Successive edits to an antibody Fv modelled against a DUF397 domain-containing protein

The target was a DUF397 domain-containing protein from Streptomycetaceae.

Target sequence: MQARKVDLYARDLTQAQWVKSSACPYGYRPHCVEVAHLGEGAVAIRDSAHRDLPPLRFTAEEWAAFRDGVREGEFG

Starting Fv, numbered sequentially along each chain: VH: EVQLVESGGGLVQPGGSLRLSCAASGFTSIDYFMHWVRQAPGKGLEWVASIFLGDGYIYYADSVKGRFTISADTSKNTAYLQMNSLRAEDTAVYYCARVGEDPKKQAIAYWGQGTLVTVSS VL: DIQMTQSPSSLSASVGDRVTITCRASQSTKAKAAWYQQKPGKAPKLLIYSDSNLQSGVPSRFSGSRSGTDFTLTISSLQPEDFATYYCQQFDDDNRATFGQGTKVEIK

The two are predicted to dock like this:
């Protein structure tokens, strides 16, 4: 069962596991997009330069559509 | 030719201050980290501080935080390390160092010759 | 914060020996390791990058490998110019450089 947007923003992320892409190489770039998988396909995204700011949270459907768009080159 | 040249080392008393410079040449971009790495006599390599020249983002080792300040003048391709409240344990050869152009290598490809800082009464 | 624990701290070997040096990272990350050679009075020299790739100009007797958090530098047949101190290194998630403690390779 997939979480609704309001449920995602109610969730405590203090124990979330944040990862960055291997395409953002260690020792080369000061800042990277970080992603936390919130379960059932939902994600949170944050800026590693501003980890004190609230992360953005997306439902599984929103994230899947974004990944499909990225794969098709719609954003770059 | 790519070169990194440190300067500003010397003998200083505990509690004193010293400013190191690292002049870079032969690089075509400022979108890189410059690092300071030190080595106490007979000891291993210790990372001290880093600055990303593109936006001035800075990191320090815990052992120097609050005492050392890294900065850069990108128009001169030069990084600086201002060292205050120096202690005997800060005695070391200070290297400036830089990653190479290939981000996939994730390695410090360029090292200066080092400049000696001696903190002694 | 990643710590790199390097072993042994020193070793004695003869010309022609196979030498193996190990580093262990305190945490599993996607970071790649580098290996450096340093001779007395000289700056470190990059030998291996990205766990196992030889830097340009480095003899093929040097090799690197990784298994999980364990990183290994091997010299297949030690030469007189290889008596030096060797360091492993990674960058952490905040791009801080972390070095192993070093391994001094000495003449037996």
């Amino acid at each position: 069962m997939q979480a609704r947007k309001v449920d995602l923003y109610a969730r405590d992320l203090t124990q979330a596991q944040w990862v960055k892409s291997s395409a953002c190489p260690y020792g080369y770039r000061p800042h990277c997009v970080e992603v936390a998988h919130l379960g059932e396909g939902a994600v949170a995204i944050r800026d590693s330069a501003h980890r004190d700011l609230p992360p953005l949270r997306f439902t599984a459907e929103e994230w899947a559509a974004f990944r499909d768009g990225v794969r098709e080159g719609e954003f770059g | 030719e790519v070169q990194l040249v440190e300067s500003g080392g010397g003998l200083v008393q505990p509690g004193g201050s010293l400013r190191l410079s690292c002049a870079a040449s032969g690089f075509t971009s400022i979108d890189y980290f410059m690092h300071w790495v030190r080595q106490a006599p007979g000891k291993g390599l210790e990372w001290v501080a880093s600055i990303f020249l593109g936006d001035g983002y800075i990191y320090y080792a815990d052992s120097v935080k609050g005492r050392f300040t890294i900065s850069a003048d990108t128009s001169k391709n030069t990084a600086y390390l201002q060292m205050n409240s120096l202690r005997a344990e800060d005695t070391a050869v200070y290297y400036c160092a830089r990653v190479g152009e290939d981000p996939k290598k994730q390695a410090i490809a360029y090292w200066g010759q080092g400049t000696l800082v001696t903190v002694s009464s | 914060d990643i710590q790199m624990t390097q072993s042994p701290s020193s070793l004695s070997a003869s010309v022609g020996d196979r030498v193996t040096i190990t580093c262990r990272a305190s945490q599993s990350t996607k970071a790649k390791a580098a290996w450096y050679q340093q001779k007395p009075g000289k700056a470190p020299k990059l030998l291996i990058y990205s766990d196992s790739n030889l830097q340009s100009g480095v003899p093929s007797r040097f090799s690197g490998s990784r298994s999980g958090t364990d990183f290994t530098l091997t010299i297949s047949s030690l030469q007189p110019e290889d008596f030096a101190t060797y360091y492993c290194q990674q960058f952490d998630d905040d791009n801080r450089a972390t070095f192993g403690q070093g391994t001094k390779v000495e003449i037996k």

All structures and binding outcomes were computed, not measured in the laboratory.

1. With VH Tyr57 to Asn, VL Asp93 to Ser and VL Asp94 to Ser applied, predicted binding was reduced. In the parent, Tyr57 (CDR-H2) lay against target Pro30 and His31, while in CDR-L3 Asp93 hydrogen-bonded to target Tyr26 and Asp94 formed a salt bridge with target Arg51. The candidate could not be placed reliably, perhaps because it surrendered a ring and both charges together.

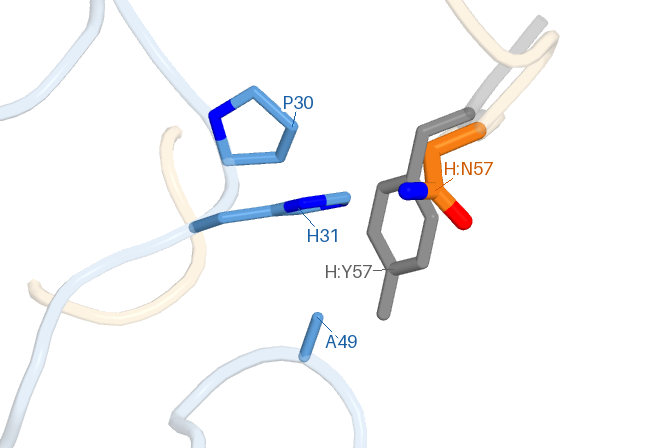
VH Tyr57 to Asn near target Pro30, His31 and Ala49, with the old side chain gray, the new one orange and target residues blue. Only one of the repeated predictions is pictured each time, with dashes for its possible hydrogen bonds; the text follows the consensus of the predictions, so the two can differ.

2. VH Phe52 to Tyr, VL Ala31 to Gly and VL Asp94 to Ala yielded a looser predicted binder, with no dependable pose. Phe52 (CDR-H2) had rested on target Pro30, and Ala31 (CDR-L1) on target Tyr26. Glycine removed a methyl group and alanine the charge facing target Arg51; either may have mattered.

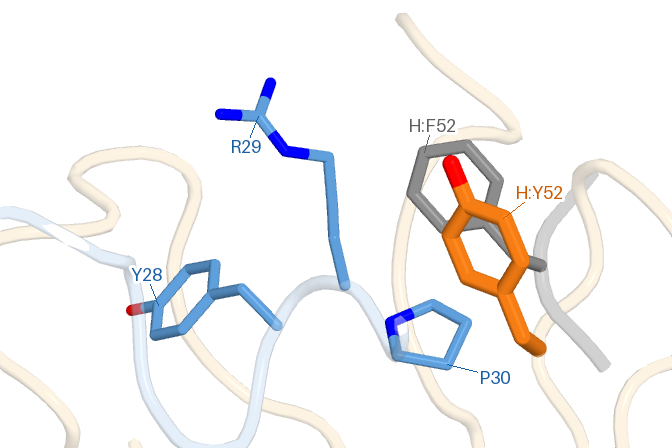
VH Phe52 to Tyr near target Tyr28, Arg29 and Pro30.

3. The candidate bearing VH Phe52 to Tyr, VL Thr29 to Asn and VL Ser52 to Asp roughly matched the parent in predicted binding and was not kept. Tyr52 still met target Pro30, suggesting that the hydroxyl was tolerated. VL position 29 only grazed target Tyr26, and VL position 52 made no lasting contact, before or after.

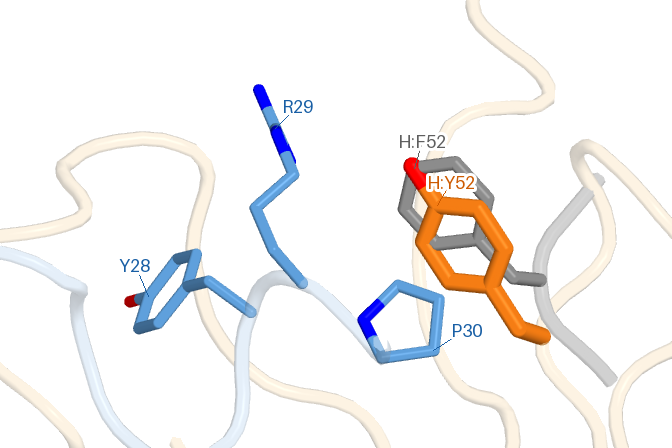
VH Phe52 to Tyr beside target Tyr28, Arg29 and Pro30.

4. Following VH Tyr57 to Ser, VH Gln106 to Tyr and VL Ala31 to Met, modelled binding was essentially unchanged, and the parent was retained. Ser57 traded packing for a hydrogen bond to target His31. In CDR-H3, Tyr106 kept glutamine's contact with target Pro25 but not Tyr26, which VL Met31 still touched. New contacts with target Arg29 and Ser22 may have offset losses that included the bonds from VL Asp93 and Asp94.

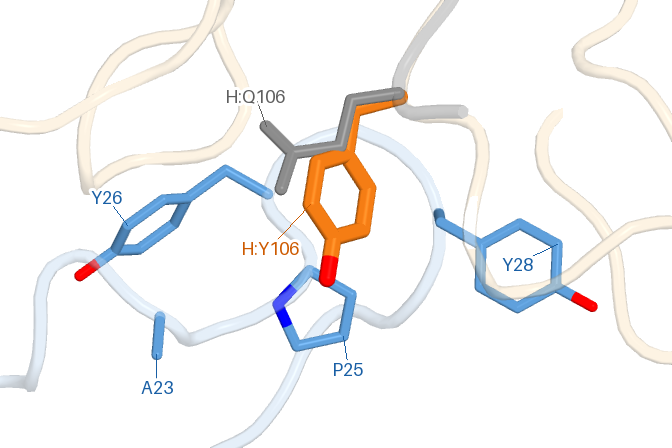
VH Gln106 to Tyr near target Ala23, Pro25, Tyr26 and Tyr28, with the old binder laid onto the new pose.

5. VH Val99 to Thr, with VL Phe91 to Trp, Asp92 to Tyr and Asp94 to Phe, was a predicted downgrade. Phe91 had lain against target Tyr26 and Gly27, whereas Val99 and Asp92 had only brushed that loop. No trustworthy pose emerged. Three enlarged side chains may have crowded CDR-L3, and phenylalanine could not pair with the charge of target Arg51.

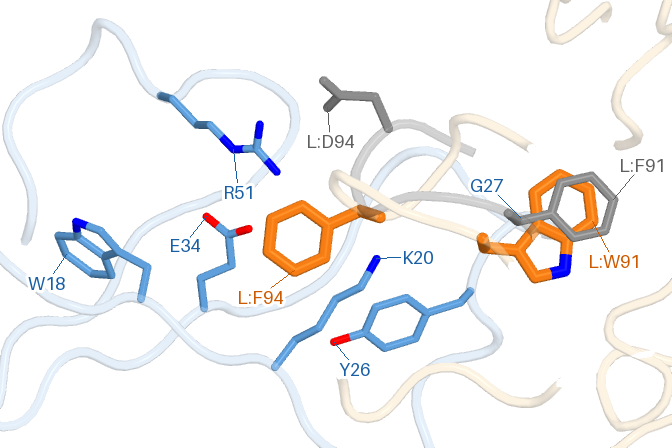
VL Asp94 to Phe and Phe91 to Trp near target Trp18, Lys20, Tyr26, Gly27, Glu34 and Arg51.

6. With VH Phe33 to Met and Pro103 to Phe applied, predicted binding was enhanced, and the candidate became the parent. Met33 (CDR-H1) preserved the packing along target Gly27 to Pro30 and added a backbone-to-backbone hydrogen bond with Tyr28. Phe103 (CDR-H3) offered target Pro25 and Tyr28 a broader surface than proline had. VH His35 gained a hydrogen bond to the target Gly27 backbone. Flexible methionine may have let the loop settle, although neither edit was tested alone.

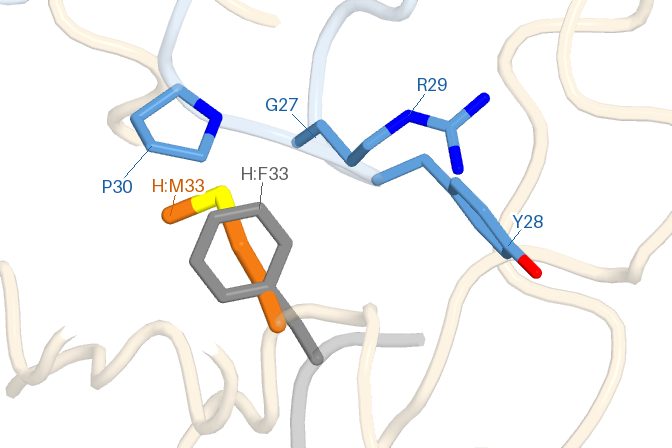
VH Phe33 to Met near target Gly27, Tyr28, Arg29 and Pro30.

7. VH Phe52 to Tyr, Asp55 to Glu and Tyr57 to Asp, all in CDR-H2, yielded a tighter predicted binder and were carried forward. Asp57 kept the contact with target Pro30, gave up one with Ala49 and hydrogen-bonded to His31, a natural partner for a carboxylate. Tyr52 still packed against target Arg29 and Pro30, and position 55 remained marginal. The new bond plausibly helped, though Ser57 had also bonded to His31 without a net gain.

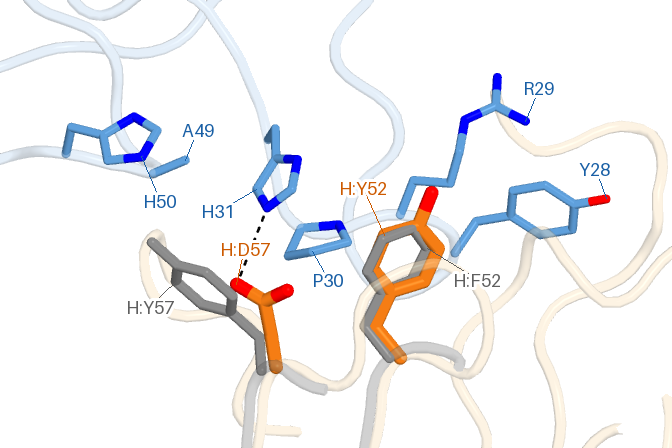
VH Phe52 to Tyr and Tyr57 to Asp near target Tyr28 to His31, Ala49 and His50.

8. The candidate combining VH Met33 to Phe, Val99 to Asp and Phe103 to Pro with VL Thr29 to Ser fell far below the parent in predicted binding and had no reliable pose. It reversed both edits of candidate 6 and put a charge where Val99 now packed against target Gly27 and Tyr28, probably a costly place to bury one. Thr29 had made no stable contact.

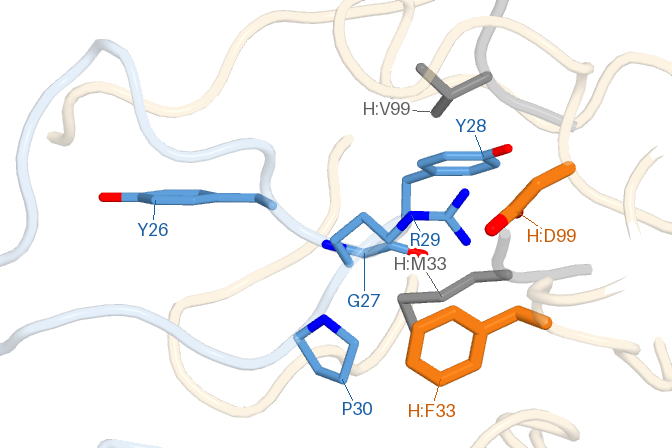
VH Met33 to Phe and Val99 to Asp near target Tyr26 to Pro30.

9. Following VH Met33 to Phe and Gln106 to Glu, modelled binding was severely impaired. Phe33 covered the same target residues but lacked the backbone bond to Tyr28. Glu106 bonded to the backbone of target Tyr26 instead of Ser22; unlike glutamine, a carboxylate cannot donate to a carbonyl. VH His35 lost its bond to target Gly27, and VH Asp31 its salt bridge with target Arg29. Either edit could have been responsible.

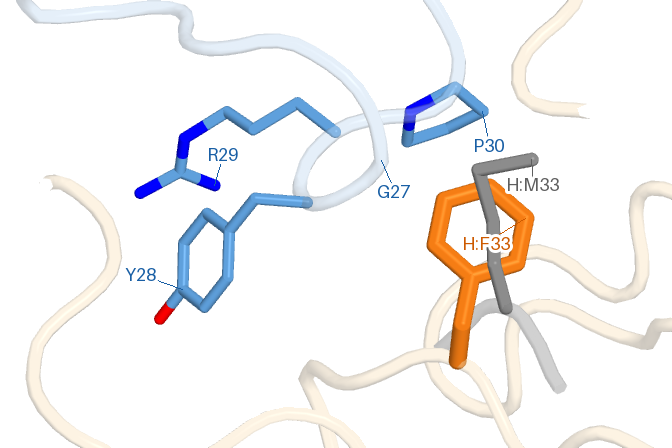
VH Met33 to Phe beside target Gly27, Tyr28, Arg29 and Pro30.

10. VH Asp57 to Glu, with VL Phe91 to Leu and Asp93 to Arg, was a large predicted downgrade that left the pose uncertain. Asp93 had engaged target Lys20 and Tyr26, so arginine may have been repelled by the lysine. Leucine removed a ring from beside target Tyr26, and glutamate lengthened the side chain that had bonded to target His31.

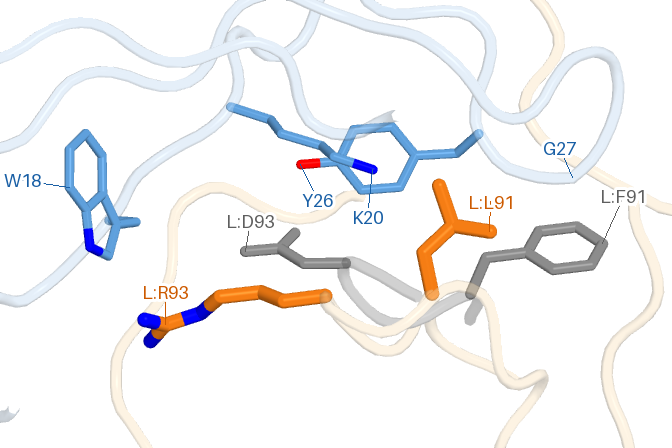
VL Asp93 to Arg and Phe91 to Leu near target Trp18, Lys20, Tyr26 and Gly27, with the candidate laid onto the earlier design's pose.

11. With VH Asp31 to Val, VH His35 to Tyr, VL Phe91 to Leu and VL Asp93 to Asn applied, predicted binding was greatly reduced. No convincing pose was found. The edits removed acids beside target Arg29 and Lys20, again took a ring away from target Tyr26, and put a bulkier residue where His35 had fitted against target Gly27. Their separate costs could not be distinguished.

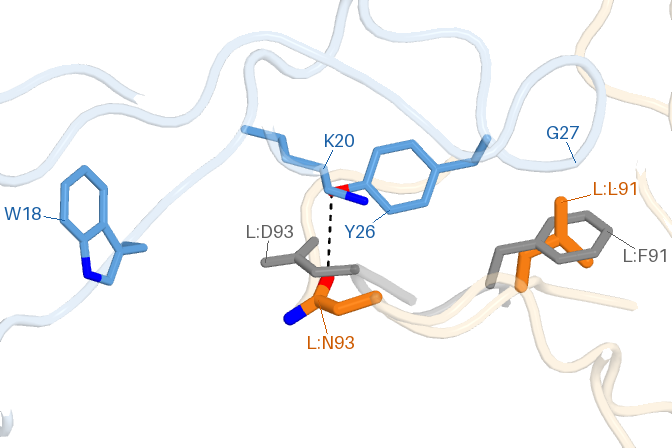
VL Asp93 to Asn and Phe91 to Leu near target Trp18, Lys20, Tyr26 and Gly27.

12. VH His35 to Ser, VH Glu55 to Thr and VL Lys30 to Tyr yielded a looser predicted binder. Ser35, presumably too short, lost both the packing and the hydrogen bond at target Gly27. Thr55 lost glutamate's faint contact with target His31. Tyr30 (CDR-L1) still reached target Val19 and Ser22, but no longer Lys20.

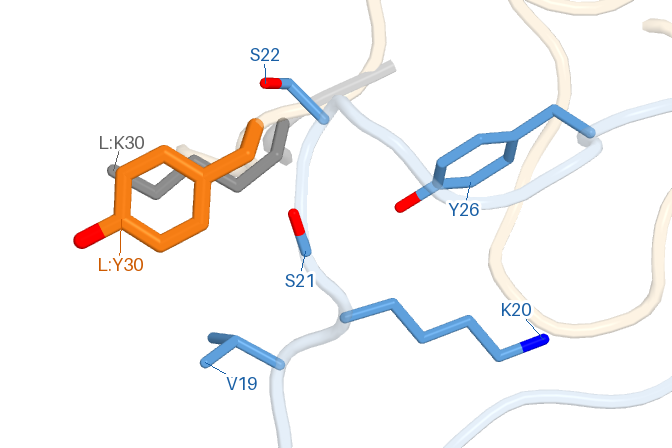
VL Lys30 to Tyr near target Val19, Lys20, Ser21, Ser22 and Tyr26.

13. The candidate with VH Met33 to Val, Tyr52 to Phe, Gly54 to Leu and Gly100 to Ser outperformed the parent in predicted binding and replaced it. Val33 largely withdrew from the target, while Phe52 extended its packing from target Arg29 and Pro30 to Gly27 and Tyr28, apparently using the vacated space. Leu54 lay against target Arg29, which glycine had not reached, and VH Glu55 gained a salt bridge to that arginine. Ser100, like glycine, only skimmed target Tyr28. The backbone bond from position 33 thus appeared dispensable.

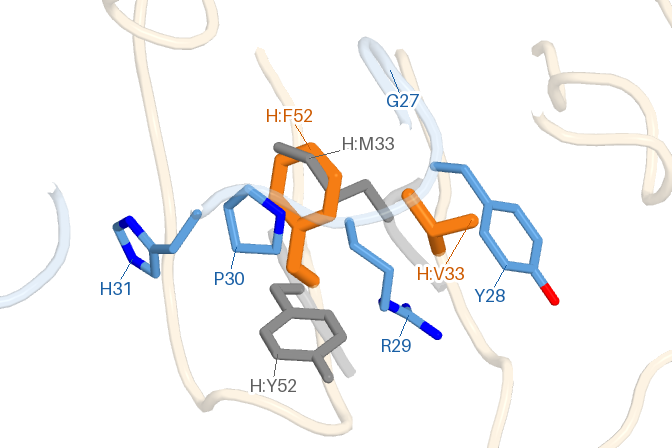
VH Tyr52 to Phe and Met33 to Val near target Gly27 to His31.

14. Following VH Asp31 to Glu, VH Val33 to Tyr, VL Ala31 to Val and VL Phe91 to Trp, modelled binding was severely impaired. Yet Glu31 formed a salt bridge with target Arg29, Tyr33 restored the packing and backbone bond once made by methionine, and both VL positions kept their contacts. VH Phe52, however, lost target Gly27 and Tyr28, and VH Leu54 lost target Arg29. Tyr33 may have displaced better packing, but the contacts did not fully explain so large a decline.

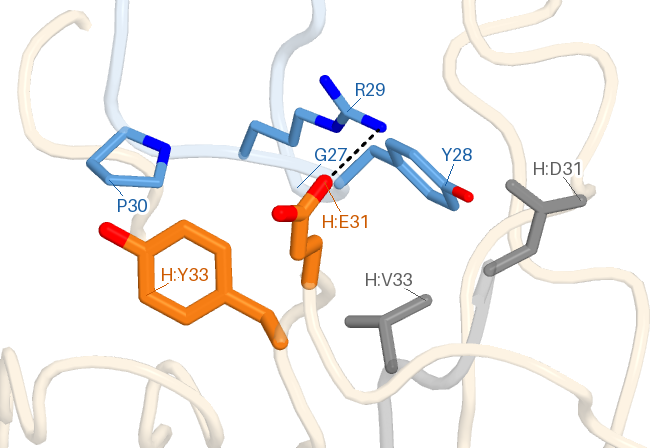
VH Val33 to Tyr and Asp31 to Glu near target Gly27 to Pro30.

15. VH His35 to Asn, VH Ser100 to Ile and VL Asn95 to Met amounted to a large predicted downgrade, without a credible pose. His35 and Asn95 had hydrogen-bonded to the target backbone at Gly27 and Pro30, respectively. The shorter asparagine may not have reached, methionine lacked a side-chain donor, and isoleucine added bulk near target Tyr28.

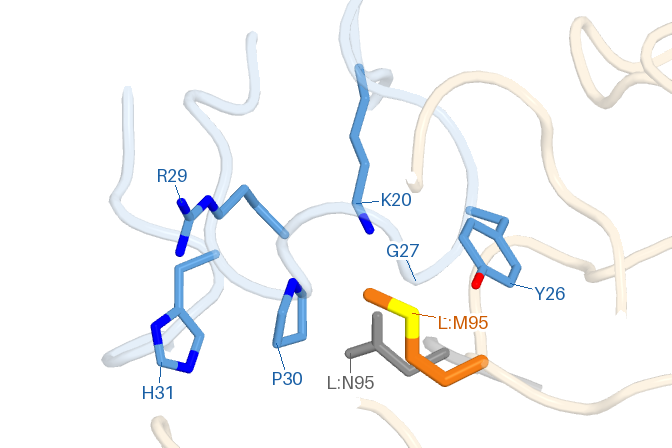
VL Asn95 to Met near target Lys20, Tyr26, Gly27, Arg29, Pro30 and His31.

Candidate 13 was the best overall, with far better predicted binding than the start and a moderately confident modelled interface. It carried VH Val33, Leu54, Glu55, Asp57, Ser100 and Phe103, with VL unchanged.

Final sequence: VH: EVQLVESGGGLVQPGGSLRLSCAASGFTSIDYVMHWVRQAPGKGLEWVASIFLLEGDIYYADSVKGRFTISADTSKNTAYLQMNSLRAEDTAVYYCARVSEDFKKQAIAYWGQGTLVTVSS VL: DIQMTQSPSSLSASVGDRVTITCRASQSTKAKAAWYQQKPGKAPKLLIYSDSNLQSGVPSRFSGSRSGTDFTLTISSLQPEDFATYYCQQFDDDNRATFGQGTKVEIK

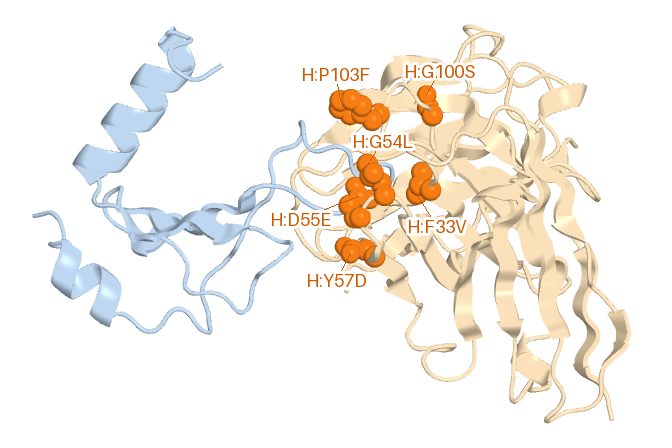
The final complex, with the target pale blue, the binder pale orange and side chains differing from the start as orange spheres.

The predictions favored a binder that enclosed the target loop from Pro25 to His31. Nonpolar side chains covered it: VH Phe52 along target Gly27 to Pro30, VH Leu54 on Arg29, VH Val99 and Phe103 on Tyr28, and VL Phe91 and Ala31 on Tyr26. VH His35, VH Gln106 and VL Asn95 supplied hydrogen bonds to the target backbone, and VL Lys30 lay along target Val19 to Ser22. Acids suited the surrounding basic and polar residues, with VH Glu55 at target Arg29, VH Asp57 at His31, VL Asp93 at Lys20 and Tyr26, and VL Asp94 at Arg51.

The predictions disfavored an aromatic residue at VH position 33, a charge at VH position 99, and replacement of VH His35 or VL Phe91, Asp93 or Asp94. Because every candidate combined several edits, these preferences remained inferences about individual positions.